# Designing a minibinder for a Nitrospirillum DUF7336 protein

The site on this DUF7336 domain-containing protein from Nitrospirillum poses a mixed chemical problem. Its strands and helical residues present nonpolar side chains alongside charges and exposed backbone, so a binder must cover greasy surface without stranding polar groups away from water.

Target sequence: MNTVYLLYHCYSTEYGENQKMIGVFSDYGKCQHAIEEISDKPGFVDHIDGFNIVEIPMDKTKSDFYLTLIED

Starting design, a helical minibinder of 91 residues: SEKLEEIFAAAEYLFERYEEMSPEEAYNELTFIMEELKEALEEEGASEEAQFLVDNLMELFESEEATKETVQLFIQVLLHIVYNFIQELQQ

Predicted structure:
């Protein structure tokens, strides 16, 4: 296993941003399938563009890691 | 949560040190930290979805060999997950 995929869902309101981690996947296709399964559910159907996939590769340096974490 | 911040710090320390440890030592330490996270979430009454997410992480990790590459990958994943829960519970 060389990569892990984190699935988030994020949307903005007048009071700020809402972000939730949905799942952890070993395969991009499993991640896409999970999106398809929940896209029509309450909380997601009105914010389809809120899904975000974060790829965690094996070769990222510690410095690059913290930059990725902070940008959220 | 004070406990989640301690877990985050432990994972950060392992990220600094894992290359100087044997692969087995680093793998076992990471397993221990993941178990601590699960216990902390249960004690704080985390949602079933949050607990399932951590179970899933642990299952993926347990399927992998004790290598430095596996440890490096899963430390990063763990840091993202703990950071997520710290942010979620501070709101």
């Amino acid at each position: 296993m060389n990569t892990v995929y984190l699935l988030y869902h994020c949307y903005s309101t007048e009071y700020g941003e809402n972000q939730k981690m949905i799942g952890v996947f070993s395969d991009y296709g499993k991640c896409q399938h999970a999106i398809e399964e929940i896209s029509d559910k309450p909380g997601f159907v009105d914010h389809i563009d809120g899904f975000n996939i974060v790829e965690i590769p094996m070769d990222k340096t510690k410095s690059d890691f913290y930059l990725t974490l902070i940008e959220d | 949560s004070e406990k989640l911040e301690e877990i985050f710090a432990a994972a950060e320390y392992l990220f600094e040190r894992y290359e100087e440890m044997s692969p087995e030592e680093a793998y076992n330490e990471l397993t221990f930290i993941m178990e601590e996270l699960k216990e902390a979430l249960e004690e704080e009454g985390a949602s079933e979805e949050a607990q399932f997410l951590v179970d899933n992480l642990m299952e993926l990790f347990e399927s992998e060999e004790a290598t430095k590459e596996t440890v490096q990958l899963f430390i990063q994943v763990l840091l993202h997950i703990v950071y997520n829960f710290i942010q979620e519970l501070q709101q």

All structures and binding outcomes here are predicted, not measured. Each variant is built on the reference, the best design so far, and its substitutions carry forward only if it becomes the new reference.

## 1. F8R, E16T, E88V

Relative to the starting design, F8R, E16T and E88V make the predicted interaction weaker. R8 loses the phenylalanine's contact with target L69, and T16 gives up the salt bridge to target K62. Either loss could contribute.

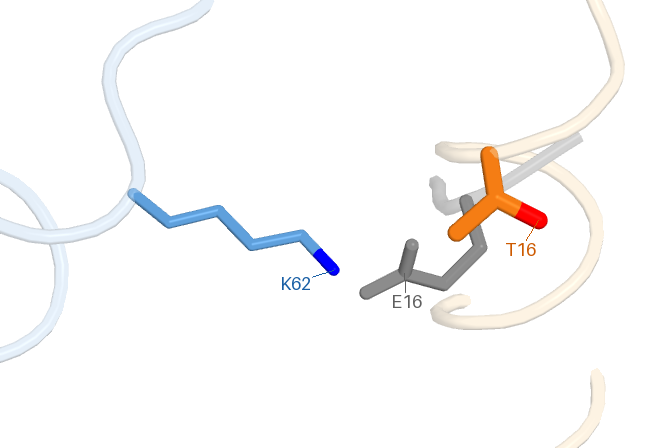
E16T near target K62, with the old side chain gray, the new one orange and target residues blue. The close-ups each come from a single predicted structure, whose polar contacts are dashed; the discussion ignores those that don't recur across predictions.

## 2. L73I, Y83S

With L73I and Y83S, predicted affinity decreases. I73 no longer reaches target T3 or I56, while the small S83 only grazes target L69, where tyrosine rested. Thinner packing is a plausible cause.

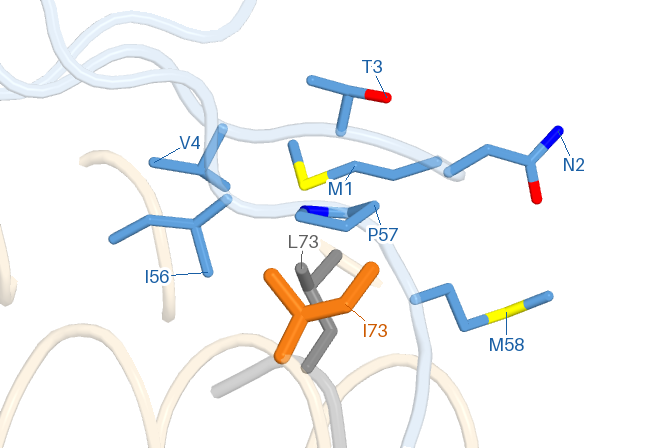
L73I near target T3, V4, I56 and M58.

## 3. L73R, L79Q

For L73R and L79Q, the model expects binding to fall sharply. The variant cannot be placed reliably on the target. In the reference, L73 sits among target V4, I56 and M58, and L79 meets target F65, surroundings that probably disfavor charged or polar replacements.

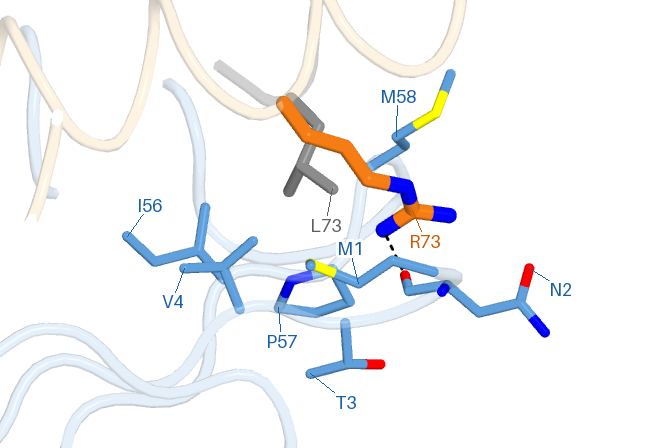
L73R near target V4, I56 and M58.

## 4. E16D, L53V

The change is E16D with L53V, and the computed verdict is roughly neutral for binding. The shorter D16 keeps the salt bridge to target K62. V53 holds target M21 but leaves target V24, at no evident net cost. The reference stays.

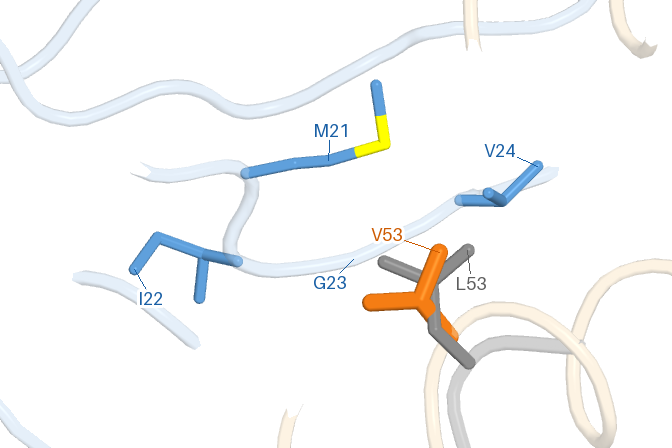
L53V beside target M21 through V24.

## 5. E16Y, V77L, H80R

With E16Y, V77L and H80R in place, the binder is predicted to underperform the reference badly. No dependable complex emerges. Arginine may bury a charge where histidine met target L6, I56, F65 and L69. Leucine could also crowd target V4 and I56, and tyrosine cannot form a salt bridge with target K62.

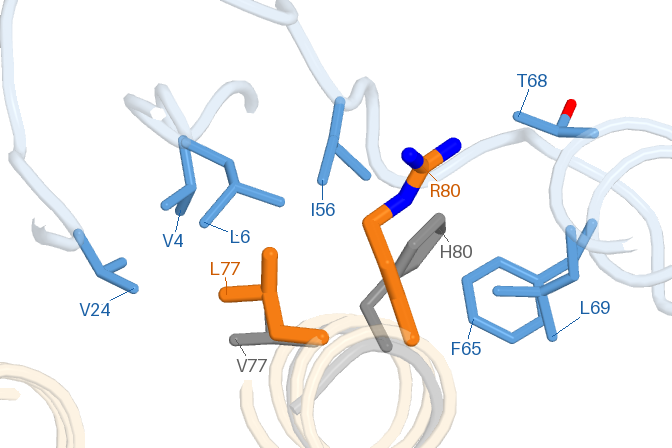
H80R and V77L near target V4, L6, I56, F65 and L69.

## 6. E12I, E64M

E12I and E64M, compared with the reference, are predicted to reduce affinity greatly. E12 hydrogen-bonds to target Y66 in the reference, and the binder's loop residue E64 touches target M1. The variant's geometry is too uncertain to show which replacement matters.

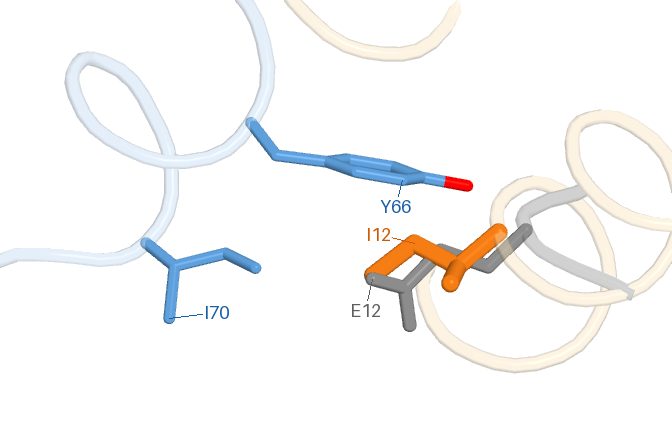
E12I near target Y66 and I70.

## 7. F15N, V77I

F15N and V77I make the modelled interaction far weaker, leaving no trustworthy bound arrangement. Asparagine removes the ring that lies against target K62 and F65, while isoleucine adds bulk beside target V4 and I56. Lost coverage and crowding are both possible explanations.

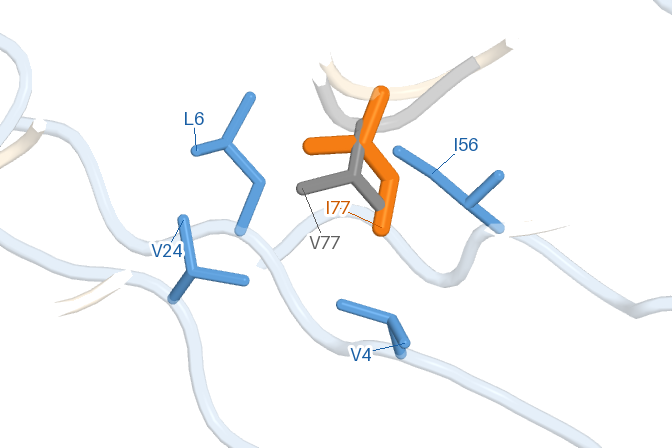
V77I near target V4, L6, V24 and I56.

## 8. L53Y, Y83H

Given L53Y and Y83H, affinity is expected to decrease. Y53 spreads along target M21 through V24, and H83 still meets target L69. Elsewhere, binder F15, Q72 and Q76 lose packing against target F65, M58 and I56, respectively. Broader local contact may come at the expense of overall fit.

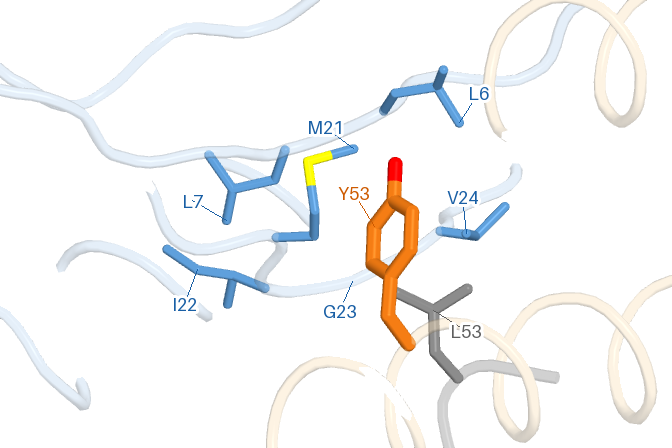
L53Y beside target M21 through V24.

## 9. N56S, Y83K

For N56S and Y83K, the model expects binding to rise. S56 gives up a hydrogen bond to the backbone of target V24. K83 keeps contact with target L69 and adds a hydrogen bond to its backbone, and binder N84 gains one to the backbone of target M21. Lysine plausibly suits this spot because its hydrocarbon stem can pack while its tip reaches a carbonyl. Both substitutions carry forward.

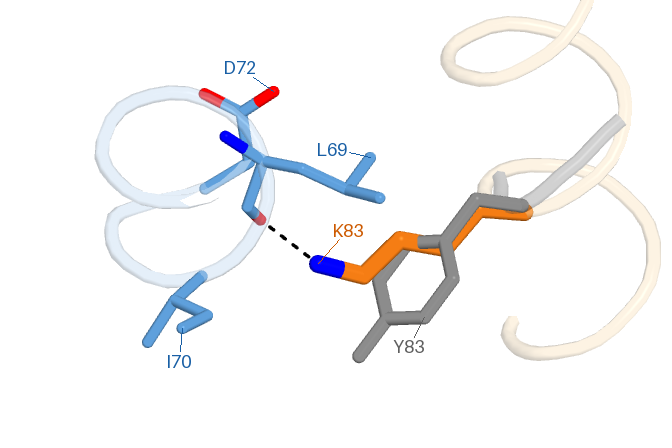
Y83K near target L69, I70 and D72.

## 10. E16D, L53V, N84L

This variant combines E16D, L53V and N84L, and the computed verdict is stabilizing for binding. L84 loses the asparagine's hydrogen bond but lies against target Y8 and M21, and its backbone bonds to target Q19. V53 touches target M21 and I22, while D16 only brushes target K62. E16D and L53V were about neutral in variant 4, which points to nonpolar packing by L84, although the background differs. All three carry forward.

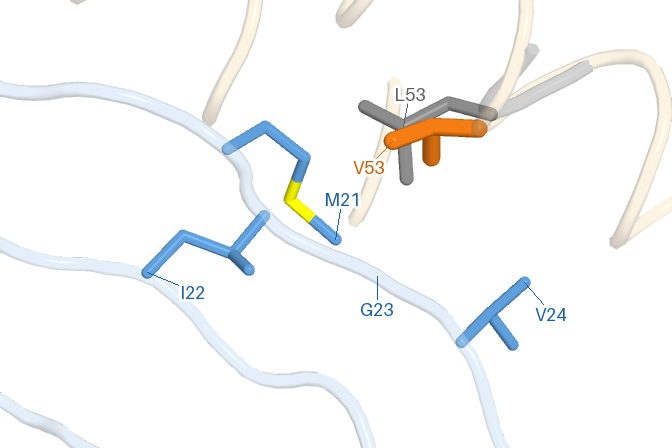
L53V beside target M21, I22, G23 and V24.

## 11. L60R, E69D

With L60R and E69D, predicted binding falls far short of the reference, and the binder's position becomes uncertain. L60 covers target M1, V24 and F25 in the reference, probably a poor home for arginine's charge. Shortening E69, which touches target M58, may also matter.

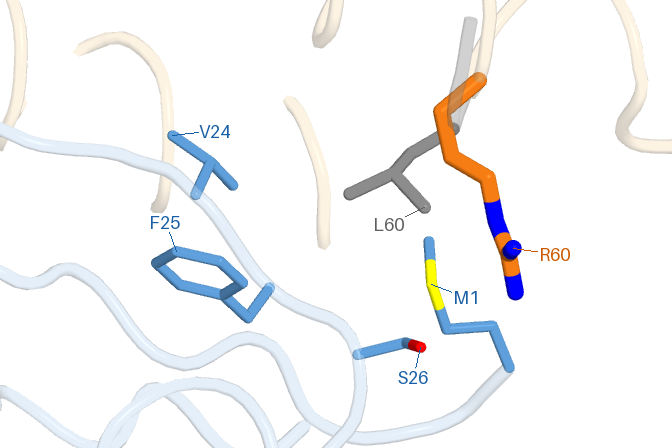
L60R near target M1, V24 and F25.

## 12. H80M, Q87K

H80M and Q87K are predicted to enhance affinity. M80 retains target L6, V54 and L69, trading target I56 and F65 for T68. K87 exchanges a hydrogen bond to target Q19 for packing there and a salt bridge to target E17. A flexible nonpolar chain in the center and a charge pair at the edge could each help. Both join the reference.

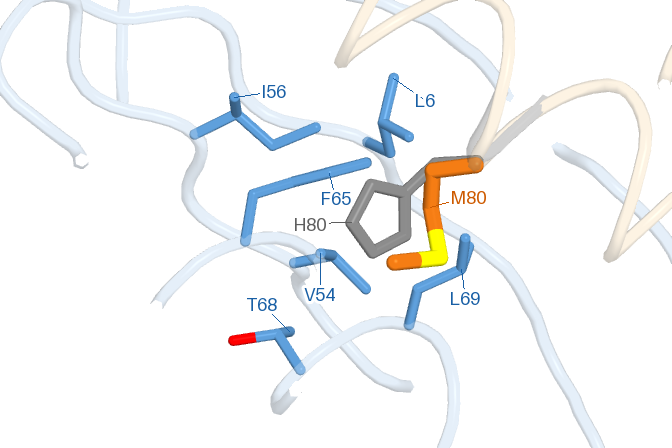
H80M near target L6, V54, T68 and L69.

## 13. Q76R, E88Q

Relative to the reference, Q76R and E88Q weaken the predicted interaction. R76 keeps target F65 and adds target I56, D59 and a hydrogen bond to the P57 backbone. Q88 retains its bond to the backbone of target M21. The added contacts may not repay burying arginine, or removing a negative charge beside target K20.

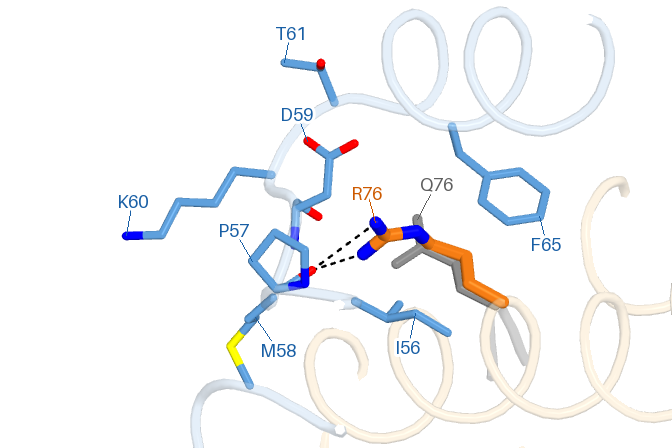
Q76R near target I56, P57, D59 and F65.

## 14. L73F, E88Q

With L73F and E88Q, affinity is expected to drop. F73 keeps the leucine's partners and adds target M1, T3 and P57, but binder E69 leaves target M58. The ring may be too bulky, though Q88 again removes the charge beside target K20.

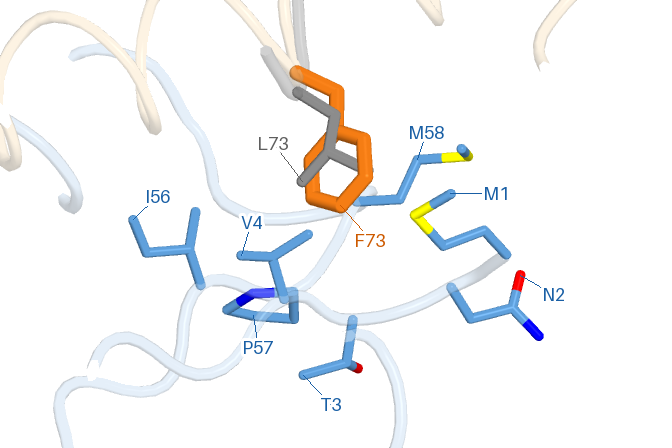
L73F near target M1, V4, I56 and M58.

## 15. L4K, S47D

For L4K and S47D, the model expects binding to fall. Binder position 4 has no consistent target contact before or after, and D47, in a loop, only skims target K20. The contacts do not explain this result.

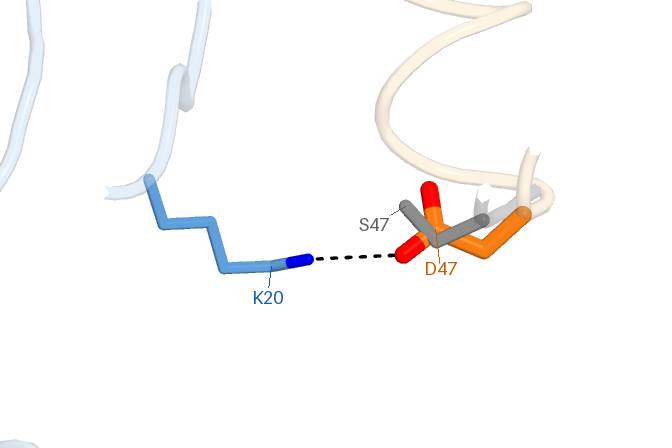
S47D near target K20.

## 16. E12M, Q76M

Here the substitutions are E12M and Q76M, and the prediction is more stable binding. M12 settles against target Y66, which glutamate hardly reached. M76 keeps target F65 and adds target I56 and K60. Binder D16 also gains a hydrogen bond to target Y66, and binder E19 a salt bridge to target K62. The methionines plausibly extend packing without burying polar groups. Both carry forward.

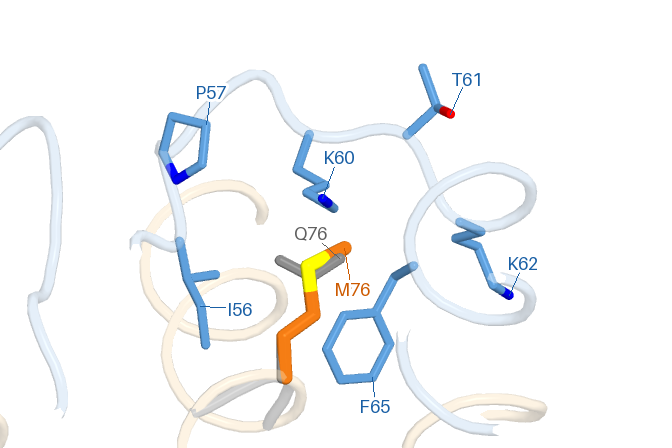
Q76M near target I56, K60 and F65.

## 17. Q72E, E88Q

Carrying Q72E and E88Q, the binder is predicted to underperform the reference. E72 loses the hydrogen bond to the backbone of target K60, perhaps because a carboxylate cannot donate one as an amide can. Q88 still bonds to the backbone of target M21, but its packing moves from target K20 to Q19.

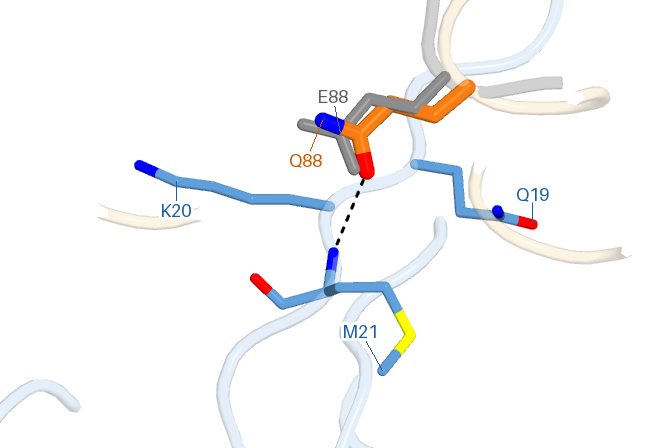
E88Q beside target Q19, K20 and M21.

## 18. V53A, L73F

V53A and L73F, compared with the reference, are predicted to reduce affinity. A53 touches target G23 instead of M21 and I22, and F73 adds target T3 and P57. Binder L60 loses target V24 and F25, suggesting that the size changes disturb how the helices sit.

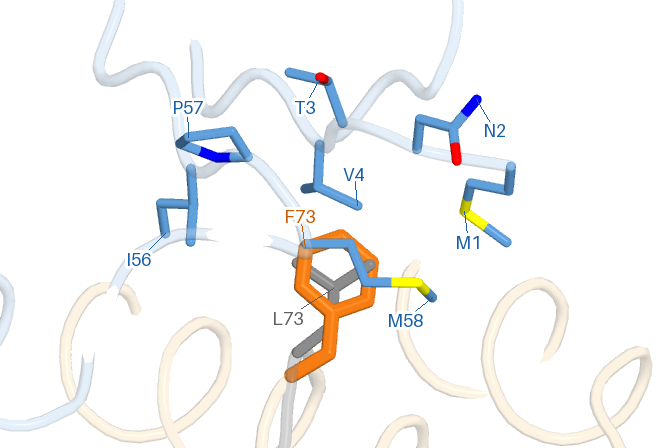
L73F near target T3, V4, I56 and P57.

## 19. V53A, E88Q

V53A and E88Q make the predicted interaction far weaker. A53 loses target I22, Q88 shifts from target K20 to Q19, and binder L84 parts from target M21. These losses cluster on one strand and may compound each other, despite new contacts with target V4 and V24.

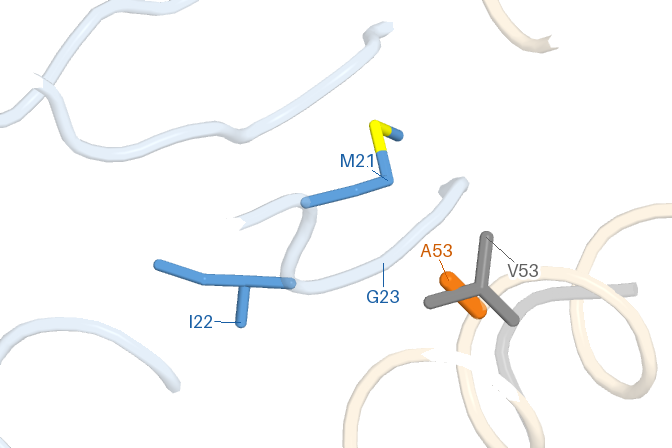
V53A beside target M21, I22 and G23.

## The resulting design

Variant 16 is the best overall, with a confidently modelled interface and far better predicted binding than the start. It carries E12M, E16D, L53V, N56S, Q76M, H80M, Y83K, N84L and Q87K.

Final sequence: SEKLEEIFAAAMYLFDRYEEMSPEEAYNELTFIMEELKEALEEEGASEEAQFVVDSLMELFESEEATKETVQLFIMVLLMIVKLFIKELQQ

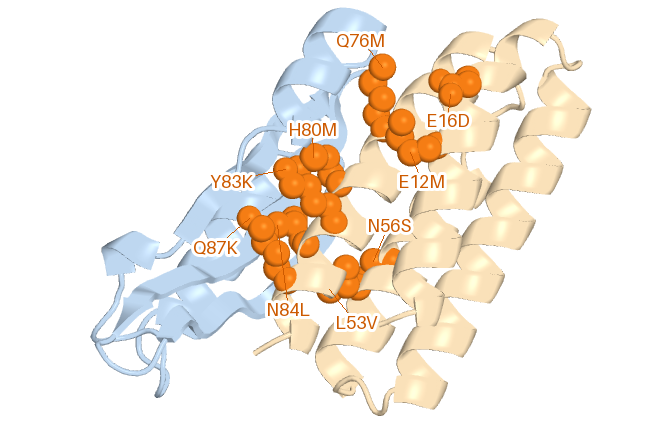
The final complex, with the target pale blue, the binder pale orange and side chains that differ from the start as orange spheres.

## What this target wants

The predictions favor a nonpolar face on binder helix 4. L73, M76, V77, L79, M80 and L84 together cover target V4, L6, Y8, M21, I56, M58 and F65. From helix 3, binder V53 and L60 add aliphatic cover over target M21, I22, V24 and F25. From helix 1, binder F8, M12 and F15 bring large nonpolar side chains to target F65, Y66 and L69.

Around this core, the favored polar residues have specific partners. Binder Q72 and K83 offer hydrogen bond donors to the target backbone, and binder K87 sits beside target Q19. The acidic binder residues D16, E19 and E88 meet target Y66, K62 and K20, respectively.

The predictions argue against arginine at binder positions 8, 60, 73, 76 and 80, replacing L73 or F15, enlarging V77, shrinking V53 to alanine, charging Q72 and neutralizing E88. Each of these was tried only in combination, so the individual warnings are inferences. Overall, the predictions favor nonpolar side chains sized to the surface, with charges kept at the rim.